# Tuning a minibinder against a bacterial RNA methyltransferase domain protein

The target is a bacterial RNA 2-O ribose methyltransferase substrate binding domain-containing protein.

Target sequence: MKEEIIYGINPVMEALRGKRRAFELFLAGMGTEKRLEKLLRLAAERRVPVRHREKEDISRLCGTEFHQGVALRVEPFAYAELDEVVAKWKETGERGLFLILDSVQDPHNLGAIIRSAACAGVHGVIIPRDRAVGVTASVEKTSAGAVETVLIARVANLVQAMEALKQEGFWIYGTAADAAASLYEQDFTGNVALVIGGEGEGIRPLVRKRCDFLVSIPIRGGVSSLNASVAGGVMLFEVVRQRLGSG

Starting binder sequence: QRPPIGLPPAAQEVVEALMEKYGIDELTEEEFRKVQEIVHRLYKEAKRKGLSAEEYKERLAKELAEFFEELQQ

Folding the sequences together gives this model.
């Protein structure tokens, strides 16, 4: 039976607020911060045993020094099924916003993109099983715990997931540096899915072909492309901007 | 010249299928411009009317088929 260690005040707090089974909370903190007090209350409410350890012991447990003196032993991260994500979106009655990640393999980029997705109010993030990083402790930390608040589906076939969303009335917009149309020329009304590619080659040819539209983010200077997490943020918040403007 | 650059993938798929159906190897610059106008107009209409992407593609296939039939006359 596998267990995972996640770390950092925000990731641990978000995990304790959720439904993920938690086994032990490890603390090395000496101060009485309000967030630490809130964390202890959540642990008590969840009946999670608290273990006090030296900072070095927690570092050894986490494989890093960047844990803020807090670690939690939990069950493995549970991905949602795509059907479940779609059903949950339908319950909201909101215009849909999904994020599809193709070939994002850097955990820092994945964490940052998921954090942006949570802030933008996305209904689901779709990642492939292959050619992608999953939700690891590093991703938990870099997302500031946002992975616990956003539904993440891991699928065997991105094209099939895209076709399923099209059946639900979604418009699918892929990013491509060579796209003739700018992001800012698009009308993001209706149900929207955004496809963000990884560093290097971006969106794979078959995924690109199955998008409804391709858009570019205008850039200047000598840099050939944006970081994937930045591109994701720009795309997400242009949709948010248009939705606010329509109100 | 090359396959139409500047058409969204959804429209390019429809145009390629229709060109094959009617045996058209390439479009003139004016014919391509008219295709672009149809694609753009129908996109704006679909968004204004709250249509789905599938409904957009259905309308696109219908109007482009009519355009290509006129080219055969």

All structures and binding effects described here are computed predictions, not laboratory measurements.

## Round 1: A10L

Q: How does A10L, in the binder's first helix, affect the starting design?

A: Predicted binding is far weaker. Binder Ala10 rests against target Asp212, and their backbones share a hydrogen bond. With leucine, the binder cannot be placed reliably, perhaps because the added bulk disturbs this close approach in this sequence. The starting design remains the template, the best design so far, on which each round builds.

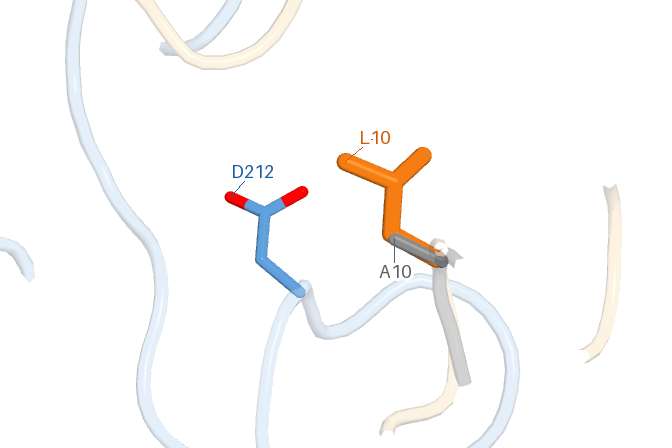
A10L laid onto the starting pose near target Asp212, with the old side chain gray, the new one orange and the target blue. Here and below, any dashes link polar atoms that lie close in one sampled model; the text follows the consensus of the predictions, so the two can differ.

## Round 2: A53S

Q: What follows when A53S adds a hydroxyl in the binder's third helix?

A: Predicted binding is stronger, and A53S joins the template. Serine keeps alanine's contact with target Trp171 and adds a hydrogen bond to the backbone of target Phe170, a plausible source of the gain. Elsewhere, binder Glu13 gains a salt bridge with target Arg210, while binder Glu54 comes near the similarly charged target Glu163.

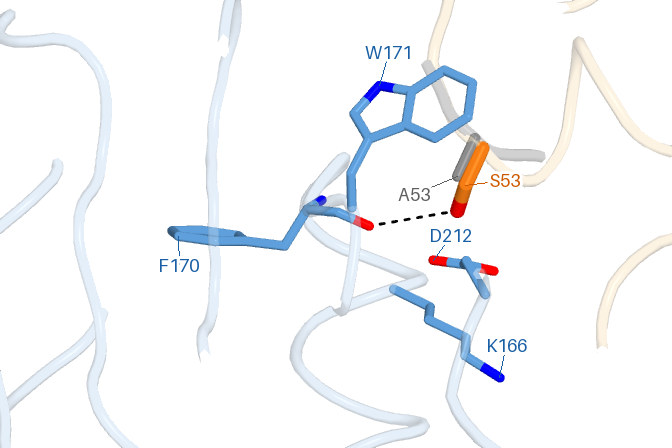
A53S with target Lys166, Phe170, Trp171 and Asp212.

## Round 3: E13L

Q: E13L removes a charge from the first helix. What is the result?

A: The variant has weaker predicted binding. The salt bridge to target Arg210 disappears, and leucine only grazes target Lys209. Packing also shifts around binder Pro9 and Tyr43, but the lost charge pair is the simplest explanation.

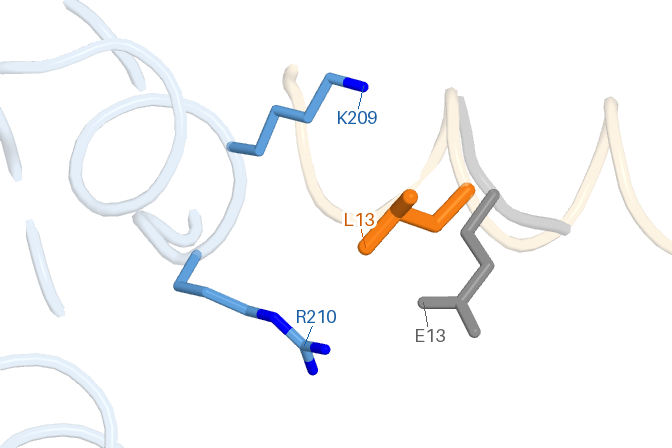
E13L beside target Lys209 and Arg210.

## Round 4: S52F

Q: How does S52F, in the loop before the third helix, fare?

A: Binding is predicted to be weaker. Serine brushes target Gly169 and Trp171, whereas phenylalanine lies against Gly169. However, the binder loses the Ser53 hydrogen bond, the Glu13 salt bridge and Pro9's contact with target Asp212, suggesting that the ring nudges the whole binder out of position.

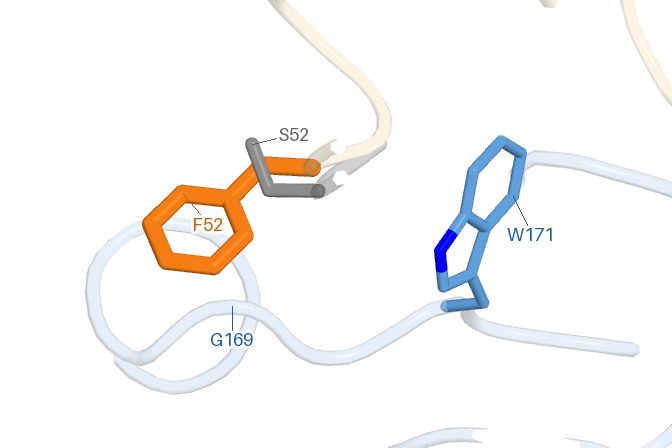
S52F near target Gly169 and Trp171.

## Round 5: L51V+S52M

Q: What happens when L51V+S52M changes neighbouring loop residues together?

A: Predicted binding becomes much weaker. In the template, the backbone of binder Leu51 hydrogen bonds to target Trp171, while binder Ser52 makes only light contact. The variant has no dependable binding arrangement. The loop may change shape, but neither mutation can be blamed individually.

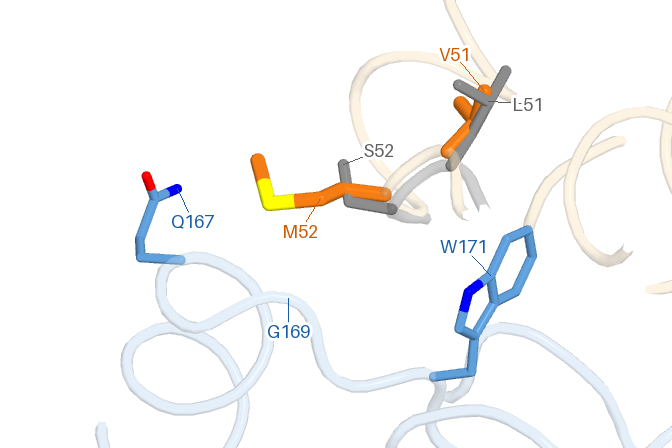
L51V+S52M with target Gln167, Gly169 and Trp171.

## Round 6: S52L

Q: What does S52L do on its own?

A: It gives weaker predicted binding. Leucine turns serine's light touch on target Gly169 into fuller packing, with no losses elsewhere, so the contacts do not readily explain the drop. As with phenylalanine, more contact here brings no advantage.

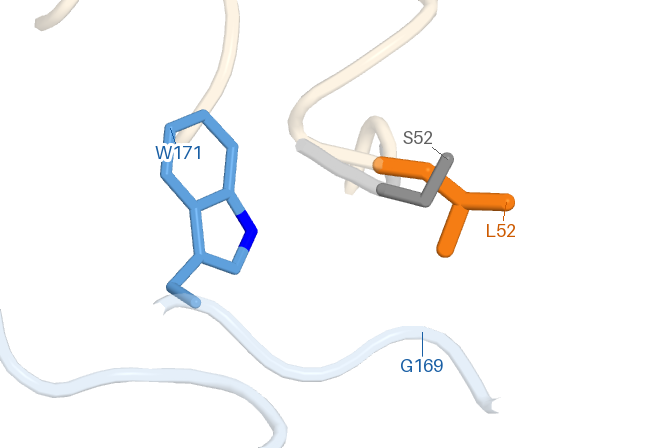
S52L beside target Gly169 and Trp171.

## Round 7: L51I

Q: L51I swaps a loop leucine for its isomer. How does it compare with the template?

A: Predicted binding is weaker. Both residues make the backbone hydrogen bond to target Trp171, so the contacts leave this unexplained. Isoleucine branches closer to the backbone, as does the valine of round 5, which might suit the loop less well.

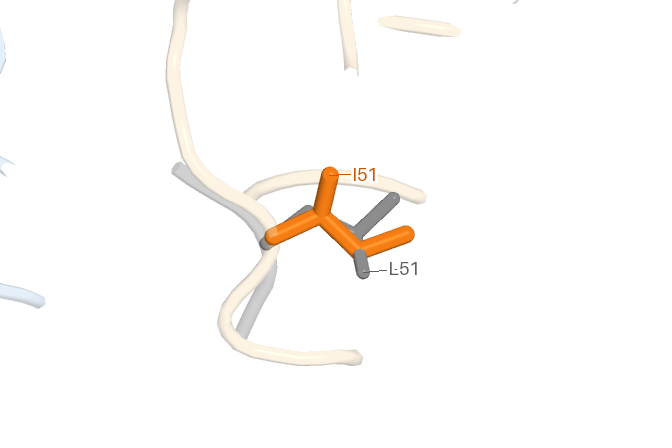
L51I, with no target residue close enough to be drawn.

## Round 8: Y56I

Q: What is the effect of Y56I in the third helix?

A: Far weaker binding is predicted. Binder Tyr56 lies against target Trp171 and Phe213, and with isoleucine no trustworthy complex emerges. Although hydrophobic, isoleucine probably lacks the reach and flat face needed to cover both aromatic rings.

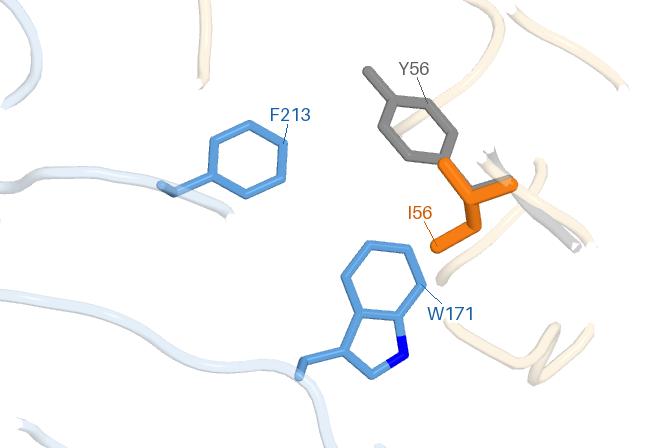
Y56I laid onto the template's pose, with target Trp171 and Phe213.

## Round 9: K47Y

Q: How does the design respond to K47Y in the second helix?

A: Its predicted binding is much weaker. Binder Lys47 runs alongside target Trp171 and Asp187, hydrogen bonding to target Tyr173 and the backbones of Asp187 and Thr189. The variant's placement is uncertain. A rigid ring with one hydroxyl probably cannot replace a flexible chain whose tip donates several hydrogen bonds.

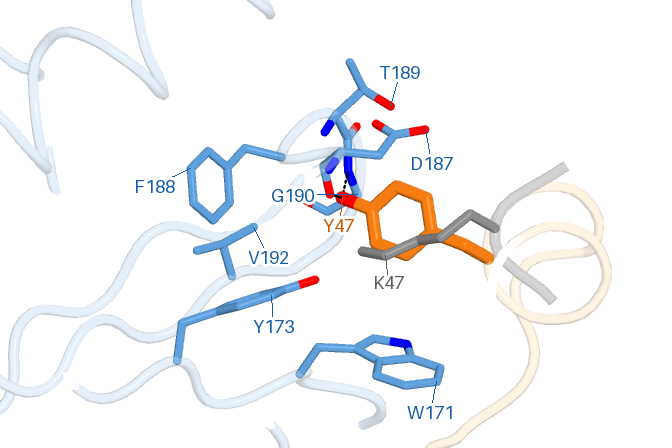
K47Y among target residues including Trp171, Tyr173, Asp187 and Thr189.

## Round 10: E54L

Q: E54L removes a charge from the third helix. What is the result?

A: Predicted binding is far stronger, so E54L enters the template alongside A53S. Binder Glu54 sits near target Glu163, where the negative charges should repel. Leucine instead settles against target Lys166 and Gln167, polar residues whose side chains have hydrocarbon stems. Both relief of repulsion and new packing may contribute.

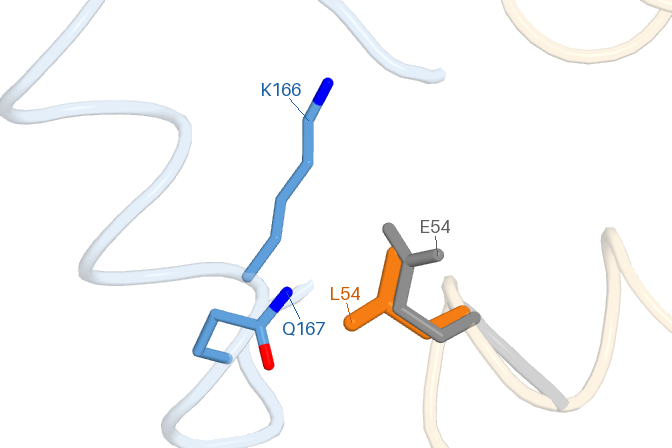
E54L with target Lys166 and Gln167.

## Round 11: G6E

Q: What does G6E do in the binder's opening loop?

A: Predicted binding is essentially unchanged. Neither glycine nor glutamate makes lasting contact with the target, which fits the neutral result. The template keeps Gly6.

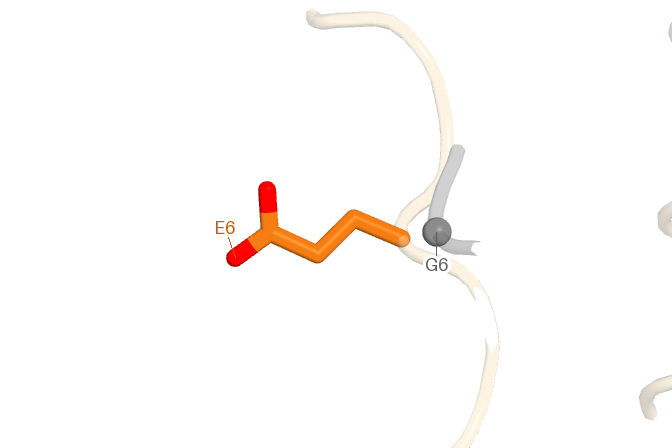
G6E, with no target residue near enough to appear.

## Round 12: L54Y

Q: How does L54Y, an aromatic replacement in the third helix, compare?

A: It makes predicted binding weaker. Tyrosine retains the packing against target Lys166 and Gln167 and adds a hydrogen bond to target Glu163. Binder Lys47 also gains contact with target Thr189. Yet the binder loses the Glu13 salt bridge, Ser52's contact with target Gly169 and Ser53's bond to target Phe170. Accommodating the ring seems to cost more than it returns.

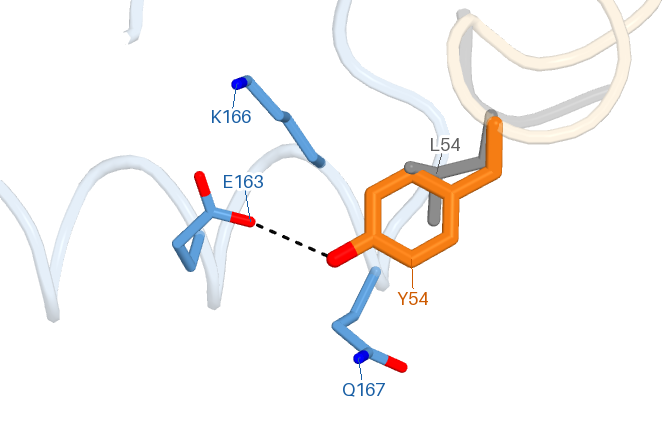
L54Y near target Glu163, Lys166 and Gln167.

## Round 13: P9Y

Q: What comes of P9Y at the start of the first helix?

A: Binding is predicted to be much weaker. Binder Pro9 nestles against target Cys211, Asp212, Phe213 and Leu214. Tyrosine gains a backbone hydrogen bond to Asp212 but keeps only the Leu214 packing, and binder Tyr56 loses contact with target Phe213. Proline's compact ring appears to fit this surface much better.

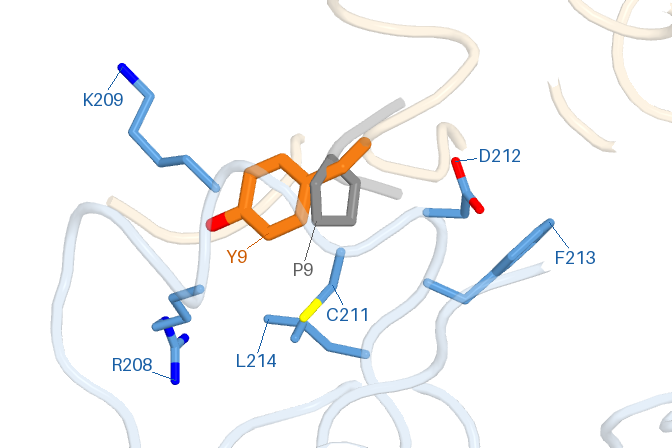
P9Y with target residues including Cys211, Asp212, Phe213 and Leu214.

## Round 14: L54N

Q: L54N introduces a polar side chain of similar length. What happens?

A: The result is weaker predicted binding. Asparagine hydrogen bonds to the backbone of target Lys166 but gives up leucine's packing against Lys166 and Gln167. Since asparagine is also uncharged, leucine's advantage probably goes beyond removing repulsion.

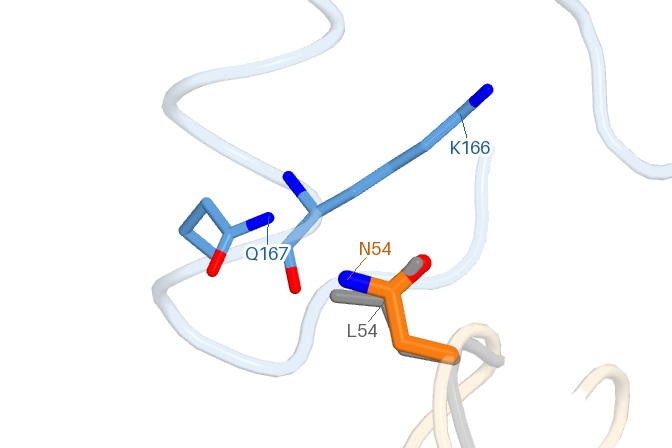
L54N beside target Lys166 and Gln167.

## Round 15: A46L

Q: How does A46L, in the second helix, fare?

A: Predicted binding is far weaker. Binder Ala46 sits directly against target Trp171, and the leucine variant finds no convincing fit. There is probably room for a methyl group and little more.

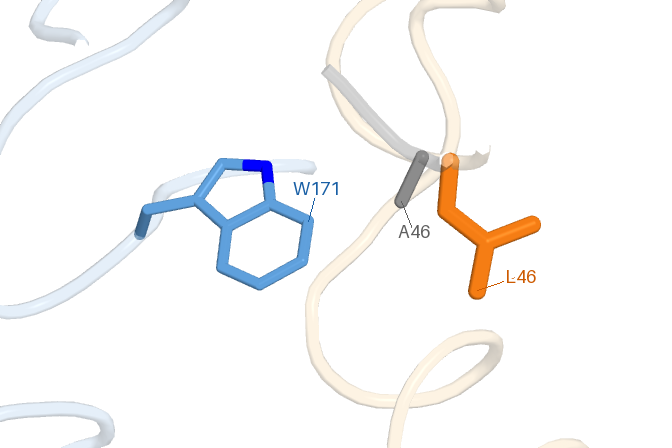
A46L next to target Trp171.

## Round 16: G6E+A10L

Q: What does G6E+A10L do to the current template?

A: The pair gives stronger predicted binding, and both mutations are carried forward. Unlike glycine, binder Glu6 just reaches target Arg208. Binder Leu10 keeps alanine's backbone hydrogen bond and packing with target Asp212. These modest changes do not clearly explain the gain. G6E alone is neutral, and A10L alone is tested only before A53S and E54L, so leucine's different showing could depend on Glu6, those earlier mutations or both.

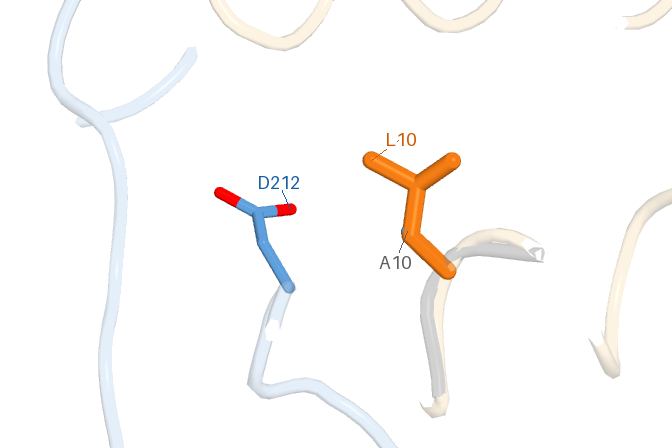
The A10L mutation of G6E+A10L, with target Asp212.

## Round 17: Y43D+Y56Q

Q: What follows when Y43D+Y56Q replaces tyrosines in the second and third helices?

A: Predicted binding is much weaker. Both binder tyrosines contact target Trp171 and Phe213. Tyr43 also lies against target Gln186 and Asp187 and hydrogen bonds to target Tyr173, Gln186 and the Asp187 backbone. The variant cannot be positioned with confidence, plausibly because smaller polar residues leave the aromatic patch uncovered. Each mutation's share is unknown.

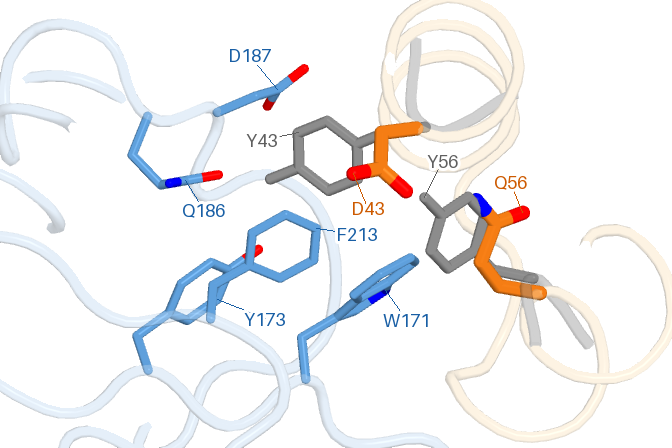
Y43D+Y56Q laid onto the template's pose, with target Trp171, Tyr173, Gln186, Asp187 and Phe213.

## The design with G6E+A10L+A53S+E54L

The best design comes from round 16. Its interface is confidently modelled, and its predicted binding is far stronger than the starting design's.

Final sequence: QRPPIELPPLAQEVVEALMEKYGIDELTEEEFRKVQEIVHRLYKEAKRKGLSSLEYKERLAKELAEFFEELQQ

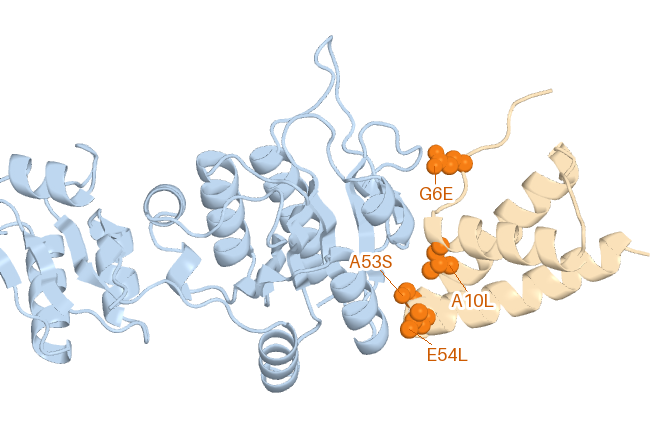
The final complex, with the target pale blue, the binder pale orange and side chains changed from the start as orange spheres.

## What this target wants from a binder

The predictions favor a binder that covers target Trp171 and Phe213 with the aromatic rings of Tyr43 and Tyr56, supported by compact Pro9 and small Ala46. Binder Lys47 supplies a flexible hydrogen bond donor for target Tyr173 and the nearby loop, while the backbones of binder residues 10 and 51 bond to target Asp212 and Trp171, respectively.

Around this core, the favored binder residues are an acidic Glu13 facing target Arg210, a small polar Ser53 reaching the target Phe170 backbone, and a hydrophobic Leu54 against target Lys166 and Gln167. Binder Leu10 is favored only as tested with Glu6, Ser53 and Leu54.

In the binder, the predictions argue against bulk at positions 9, 46 and 52, branching near the backbone at 51, an acidic residue at 54, and giving up Lys47 or the interface tyrosines. They also suggest that a new hydrogen bond is a poor trade when it costs established contacts.